# Nanobody mutations against a bacterial phosphoribosyl-ATP diphosphatase

Target, phosphoribosyl-ATP diphosphatase: MSKDWVDDIYQMQSKYRTRDWVENNPEKLKEFLKFRIAFLQEELDETRQAYMLNDAEEVVDGLIDLCVVAIGTLDAFGVDPYKAWDEVLYANMRKNVGVKAERPNPLGLPDLVKPEDWEAPSHKGNHGKFNDI

Starting nanobody, with sequential numbering: QVQLQESGGGLVQAGGSLRLSCTASGRRRSLSVMGWFRQAPGKEREFVATVNRLLGITDYADSVKGRFTISRDNAKNTVYLQMNSLKPEDTAVYYCAANRWFFELTLENADYWGQGTQVTVSS

This is the structural model for those sequences.
Amino acid sequence: MSKDWVDDIYQMQSKYRTRDWVENNPEKLKEFLKFRIAFLQEELDETRQAYMLNDAEEVVDGLIDLCVVAIGTLDAFGVDPYKAWDEVLYANMRKNVGVKAERPNPLGLPDLVKPEDWEAPSHKGNHGKFNDI
Amino acid sequence: QVQLQESGGGLVQAGGSLRLSCTASGRRRSLSVMGWFRQAPGKEREFVATVNRLLGITDYADSVKGRFTISRDNAKNTVYLQMNSLKPEDTAVYYCAANRWFFELTLENADYWGQGTQVTVSS
């Protein structure tokens, strides 16, 4: 049972030599990215169709396929997907209970405080080959 | 589930031409690569030609270069194989094959196969 989708997709891309193709065809990277974006759009459309047809099996498959295409594209363009993931995760998880507001909370909802030093995710230094198109 | 249906096979004299078609149907018809393999009697299935969705990039076996042309119509999910200057050694069952994820196609990675169409080239 796999627990590391990034490594799984790296191995899949290695088996089919996708990174080798990218390395040998730098002049085609713009069109390759256009192809991958179109692939994501088609997969999203198929997932929406599955929802409209009440096809839970295909909704699950479609959502997973979106992840495969997205991670595979990061991999093919030399982005570190673990680092990119950590940036997004860290920003999302930093909204924790902090200094509480003094106002009443009659519904018992959590008070969440964004730290004053909160920063949006940054992928600077991790753009891979996207800088080359 | 994707299904591949070939058509266009038949009997032709050497030097003649034939055009094969393969149409993909089913829910997941967005196929990154489609192509053709063939199997002559008593031989292993071998690569013939592929075309992928990336700029329509094509690849051909050396034995068919210059004689066969592969093309695709993405709107119809159909791939065509135009076979010119046919030789008796081109006689085989021709199989359509495809992969959803990869833009190159091999016997090992082909996830979908048609049932095959017979091409016979008489001398």

All structures and outcomes here come from computer prediction, and no binding was measured.

## S32T+L54P

Q: The nanobody's S32 in CDR1 and L54 in CDR2 both rest against target F35. What happens with threonine and proline in their places?

A: Predicted binding is about the same, so the starting design remains the baseline. Both new residues still touch F35, though the pose shifts. Nanobody S30 gains contact with target F39, while W101 loses target D65 and N109 loses target Y16. These changes may roughly cancel.

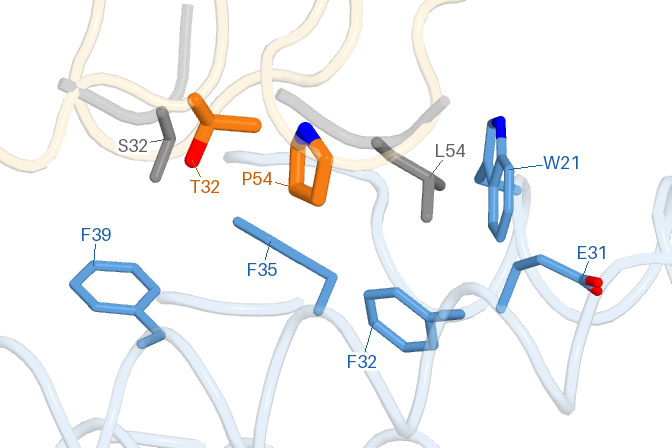
L54P and S32T near target F35 and F39, with old side chains in gray, new ones in orange and target residues in blue. Here and below, any dashes link polar atoms that lie close in one sampled model; some don't hold up in repeat predictions, and the text doesn't count them.

## R27E+L54R

Q: Nanobody R27 in CDR1 forms a salt bridge with target E58, and L54 lies on target F35. How does this pair of mutations fare?

A: It is predicted to boost binding and becomes the baseline. E27 has no lasting contact, but R54 lies along target F35, A38 and F39 and pairs with E42. Arginine plausibly suits this spot because its long stem covers nonpolar surface while its tip reaches an acid. Nanobody E104 also gains a salt bridge to target K28, although R28 loses one to target D61. Neither mutation is tested alone.

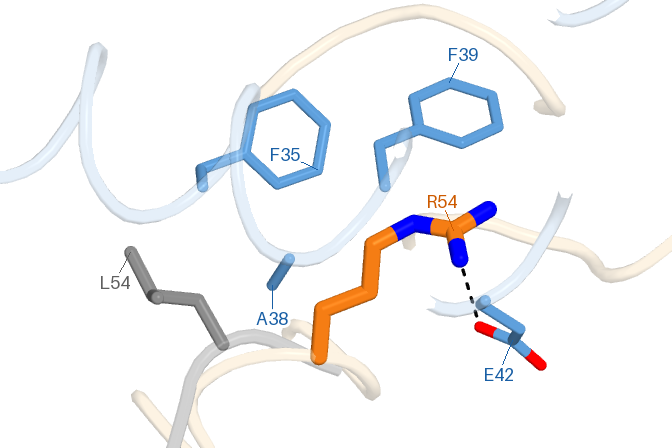
L54R beside target F35, A38, F39 and E42.

## S32I+F103Y+N109K

Q: Nanobody S32 touches target F35. In CDR3, F103 nestles among target W21, E31, F32 and F35, and N109 meets target Y16. What if all three change?

A: The calculation strongly disfavors this design, and the baseline stands. No reliable pose emerges, so new contacts cannot be read. Added bulk near F35 could be a problem, but the cause is unresolved.

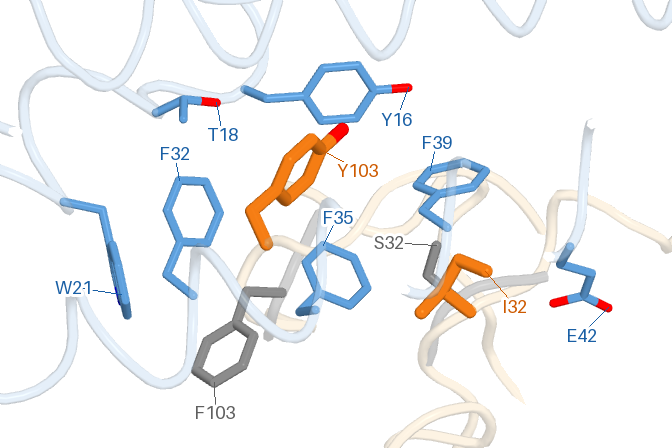
F103Y and S32I with target W21, F32, F35 and F39.

## R29S+S30E

Q: In the baseline's CDR1, R29 forms salt bridges with target E43, E46, E58, D61 and D65, while S30 touches target E42. What do serine and glutamate do here?

A: The design is predicted to bind far worse and is dropped. Its placement on the target is uncertain. Removing a positive charge and adding a negative one beside so acidic a surface probably works against it.

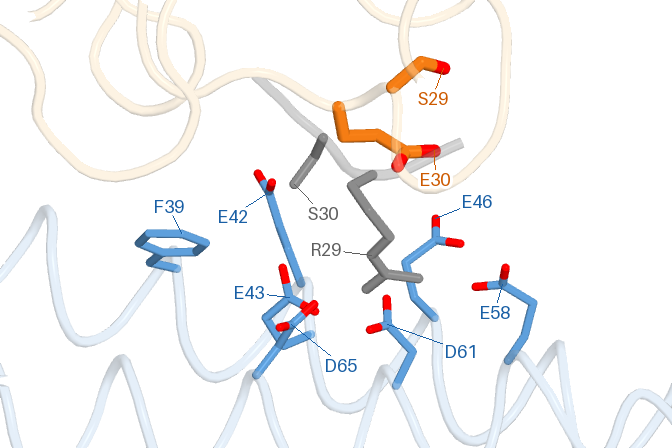
R29S and S30E by target E42, E43, E46, E58, D61 and D65.

## E27R+N99D+F102M

Q: Nanobody E27 and CDR3's N99 have no stable target contact, while F102 sits against target Y16, T18 and W21. What comes of restoring R27 and mutating the other two?

A: The calculation favors this design, which becomes the baseline, carrying L54R, N99D and F102M. R27 regains its salt bridge to target E58, D99 makes no lasting contact, and M102 touches only target Y16. Some contacts disappear elsewhere, including nanobody W101's hydrogen bond involving the backbone at target R36. The restored charge pair may help, but its share cannot be separated from the other mutations.

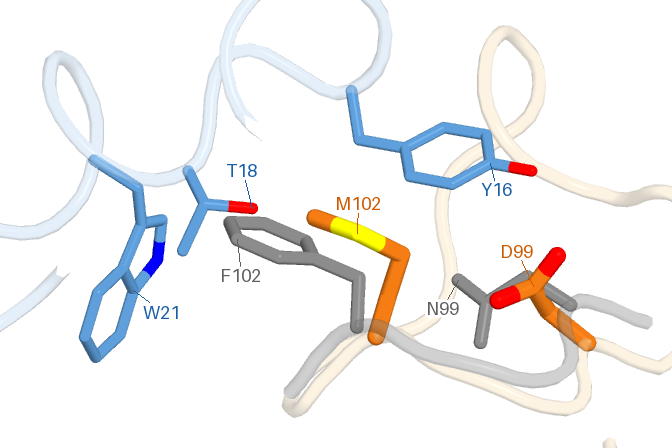
F102M and N99D with target Y16, T18 and W21.

## S30N+N52D

Q: Nanobody S30 now hydrogen-bonds to target E46, and N52 in CDR2 only grazes target F35. How do asparagine and aspartate compare?

A: They are predicted to diminish binding sharply, so the baseline is kept. N30 loses the hold on E46, D52 still just brushes F35, and nanobody R54 comes off F35. New contacts, including nanobody D111's hydrogen bond to target Y16, apparently do not compensate.

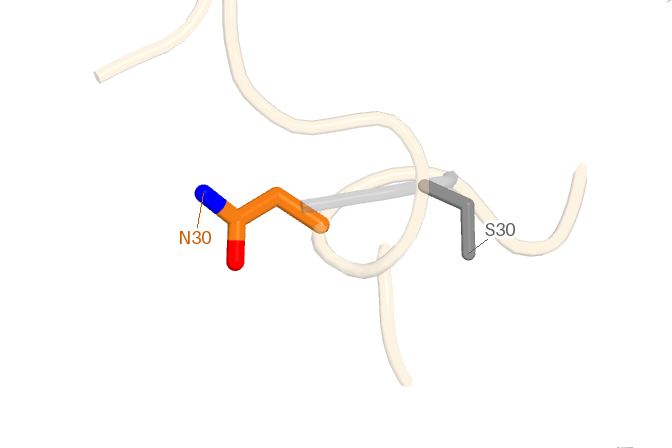
S30N, with no target residue near enough to be drawn.

## S30W+I57L+F103L

Q: Nanobody S30 bonds to target E46, I57 in CDR2 skims target E31, and F103 contacts target W21, E31, F32 and F35. What is the effect of these three mutations?

A: Predicted binding is much worse, and none is kept. The model cannot place the nanobody with confidence. Tryptophan may crowd the serine's site, and leucine may fit the aromatic patch less well than a flat ring.

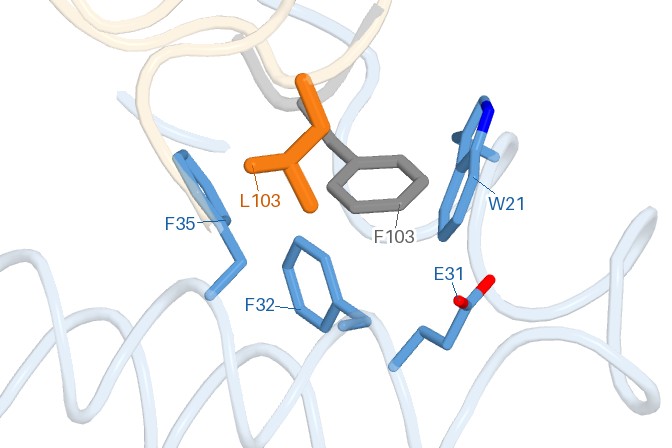
F103L among target W21, E31, F32 and F35.

## R27N+F103Y

Q: Nanobody R27 pairs with target E58, and F103 rests on the patch around target W21 and F35. What if one loses its charge and the other gains a hydroxyl?

A: This design is heavily disfavored by the calculation, leaving the baseline in place. N27 makes no stable contact, though nanobody R28 takes up a salt bridge to E58. Y103 keeps the phenylalanine's contacts and adds a hydrogen bond to target E31. The contacts do not explain so large a drop.

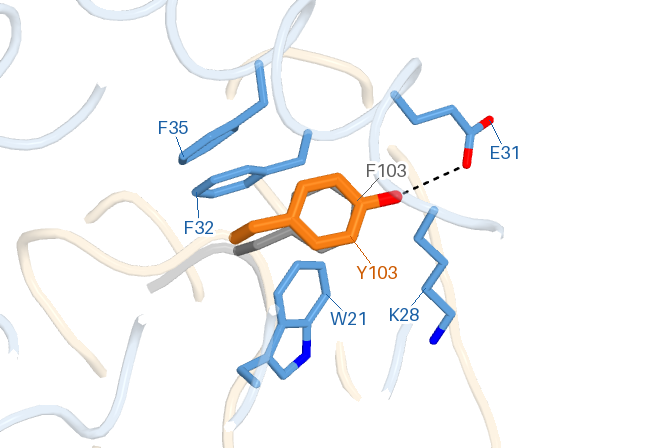
F103Y with target W21, K28, E31, F32 and F35.

## S30R+N52M+L55F

Q: Nanobody S30 bonds to target E46, N52 lightly touches target F35, and L55 in CDR2 leans on target K34 and F35. How do larger side chains fare?

A: The design is predicted to bind far worse and is set aside. It yields no dependable pose. Crowding is one possible reason, since all three residues grow.

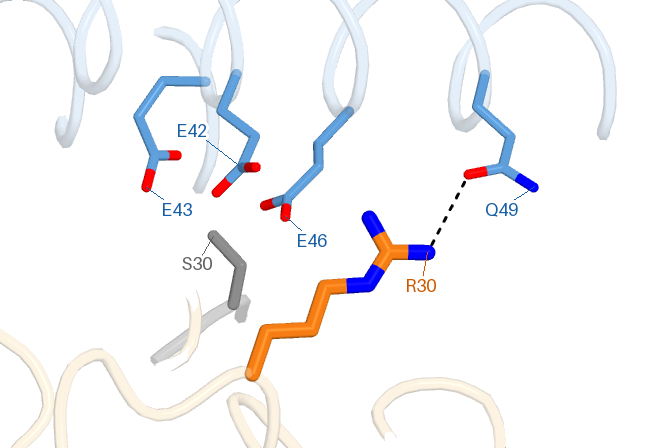
S30R near target E42, E43, E46 and Q49.

## S32T+R54E

Q: Nanobody S32 contacts target F35, while R54 spans target F35, A38 and F39 and pairs with E42. What follows from threonine and glutamate?

A: The calculation strongly disfavors the pair, and the baseline holds. No clear binding arrangement is found. Because S32T appeared earlier in a design with little net change, suspicion falls on R54E, which could turn attraction to E42 into repulsion. That earlier design had a different background, however.

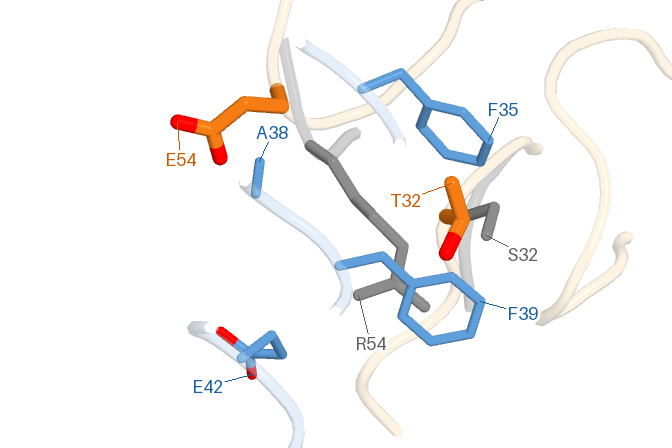
R54E and S32T beside target F35, A38, F39 and E42.

## S30A+I57E+F103D

Q: Nanobody S30 bonds to target E46, I57 grazes target E31, and F103 covers target W21, E31, F32 and F35. What happens with an alanine and two acids?

A: They are predicted to diminish binding greatly and are not carried forward. The pose is too uncertain to interpret. Both acids could land near E31, and aspartate is probably a poor partner for the aromatic rings.

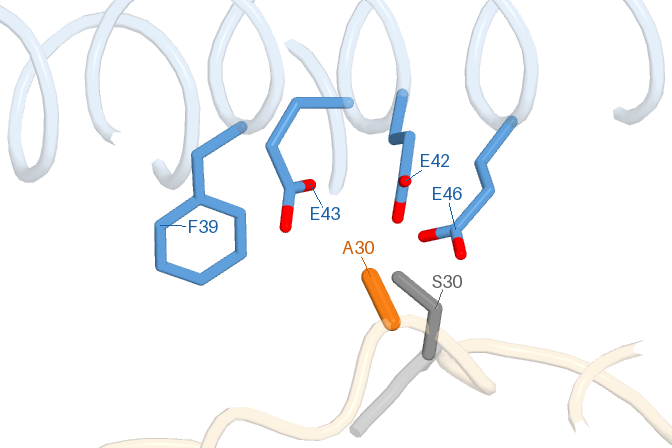
S30A with target F39, E42, E43 and E46.

## S32G+L55N

Q: Nanobody S32 and L55 both meet target F35, with L55 also reaching target K34. What do glycine and asparagine bring?

A: Much worse binding is predicted, so the baseline is unchanged. The model settles on no trustworthy pose. Glycine may loosen CDR1, while asparagine offers less nonpolar surface to F35.

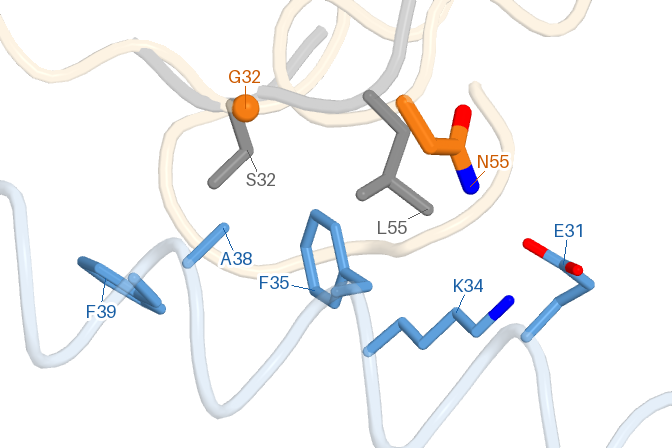
L55N and S32G near target E31, K34, F35, A38 and F39.

## R27G+S30A

Q: Nanobody R27 and S30 engage the target acids E58 and E46, respectively. What if both side chains are trimmed?

A: The design is predicted to bind worse and does not replace the baseline. G27 has no lasting contact, and A30 merely brushes target E42. Losing the salt bridge and hydrogen bond likely outweighs gains elsewhere, such as nanobody D99 touching target Y16.

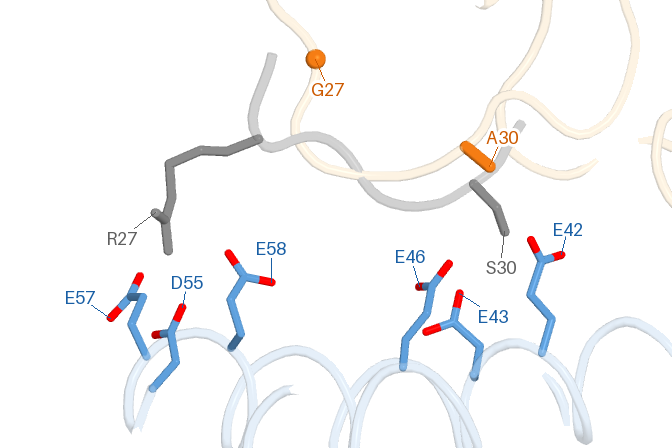
S30A and R27G by target E42, E46 and E58.

## R27I+S30R+F103N

Q: Nanobody R27 pairs with target E58, S30 bonds to target E46, and F103 sits on target W21, E31, F32 and F35. How does this combination do?

A: It is strongly disfavored by the calculation and is discarded. R30 forms a salt bridge with E46, but I27 makes no stable contact and N103 keeps only F35. Nanobody S32, L55 and W101 lose target F35, K34 and V69, respectively. Added charge pairs, including nanobody R28's with target E57 and E58, seem unable to make up for the lost packing.

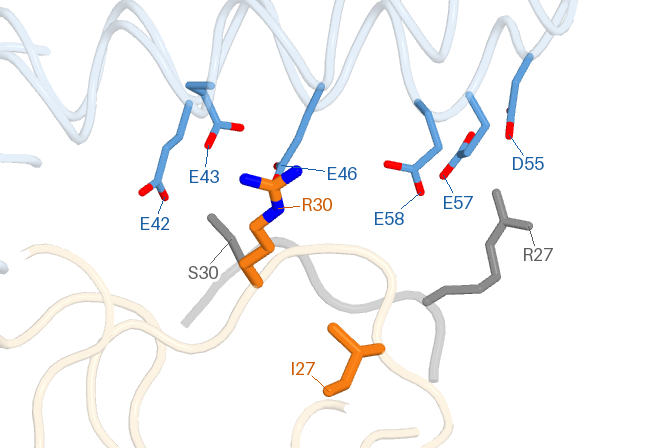
S30R and R27I near target E46, E57 and E58.

## R29S+L55D+M102K

Q: In the current baseline, nanobody R29 has no persistent contact, L55 lies on target K34 and F35, and M102 touches target Y16. What results from mutating all three?

A: Predicted binding falls steeply, and the baseline stays. No credible pose is obtained. Putting charges at two nonpolar contacts may be costly, and R29 might still contribute long-range attraction to the acidic target.

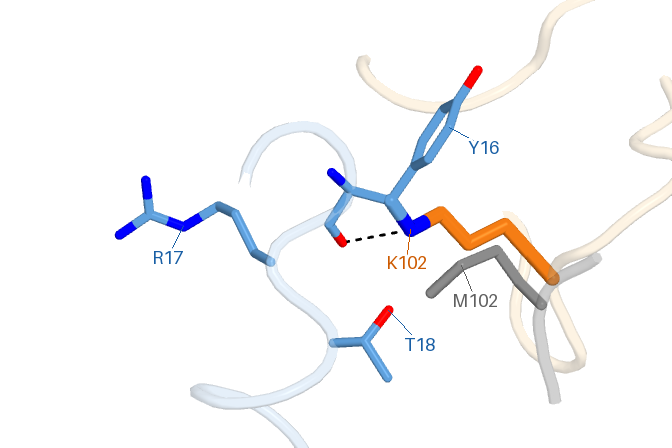
M102K beside target Y16, R17 and T18.

## S32V+R54M+E104Y

Q: Nanobody S32 touches target F35, and R54 lies along target F35, A38 and F39 while pairing with E42. E104 in CDR3 rests on and hydrogen-bonds to target W21 and pairs with K28. What do less polar residues do?

A: This design is predicted to bind far worse and is not adopted. V32 moves to target F39, M54 touches target F32 and F35, and Y104 only skims target K15 and Y16. Both salt bridges vanish, and nanobody F103 leaves target E31 and F35. Those charge pairs may help hold the loops in position.

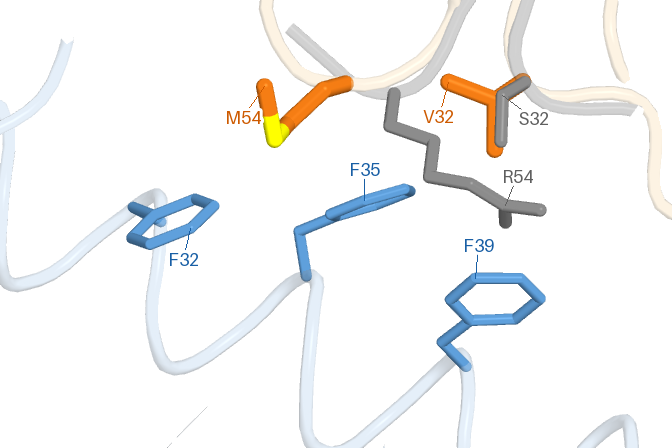
R54M and S32V with target F32, F35 and F39.

## The resulting nanobody

The best design overall carries L54R+N99D+F102M. It is predicted to bind far better than the start, with moderate confidence in the modelled interface.

Final sequence: QVQLQESGGGLVQAGGSLRLSCTASGRRRSLSVMGWFRQAPGKEREFVATVNRRLGITDYADSVKGRFTISRDNAKNTVYLQMNSLKPEDTAVYYCAADRWMFELTLENADYWGQGTQVTVSS

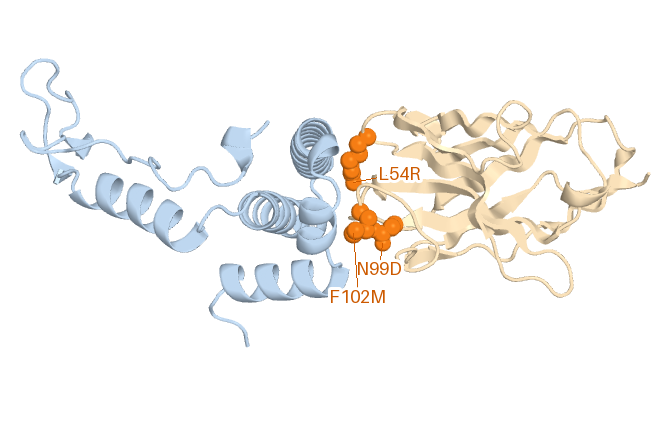
The whole final complex, with the target in pale blue, the nanobody in pale orange and side chains that differ from the start as orange spheres.

## What this target wants from a binder

The predictions favor nonpolar packing on the target's aromatic residues, combined with positive charges facing its acids. In the nanobody's CDR3, W101 covers target Y16, F39, V68 and V69, M102 meets Y16, and F103 lies on W21, E31, F32 and F35. Nanobody L55 and the small S32 add to the cover of target F35.

Arginine at nanobody position 54 appears to serve both needs, packing on target F35, A38 and F39 while pairing with E42. Nanobody R27, R53 and R100 pair with target E58, E42 and E43/D65, respectively, though R53, R100 and W101 were never varied. The small hydroxyl side chain of nanobody S30 reaches target E46, and the acid E104 complements target K28.

The calculations argue against acids at nanobody positions 30 and 54, polar replacements for L55, and giving up S30 or F103. Extra salt bridges or hydrogen bonds do not guarantee better predicted binding. Since every design changes several residues, these preferences are inferences from combinations.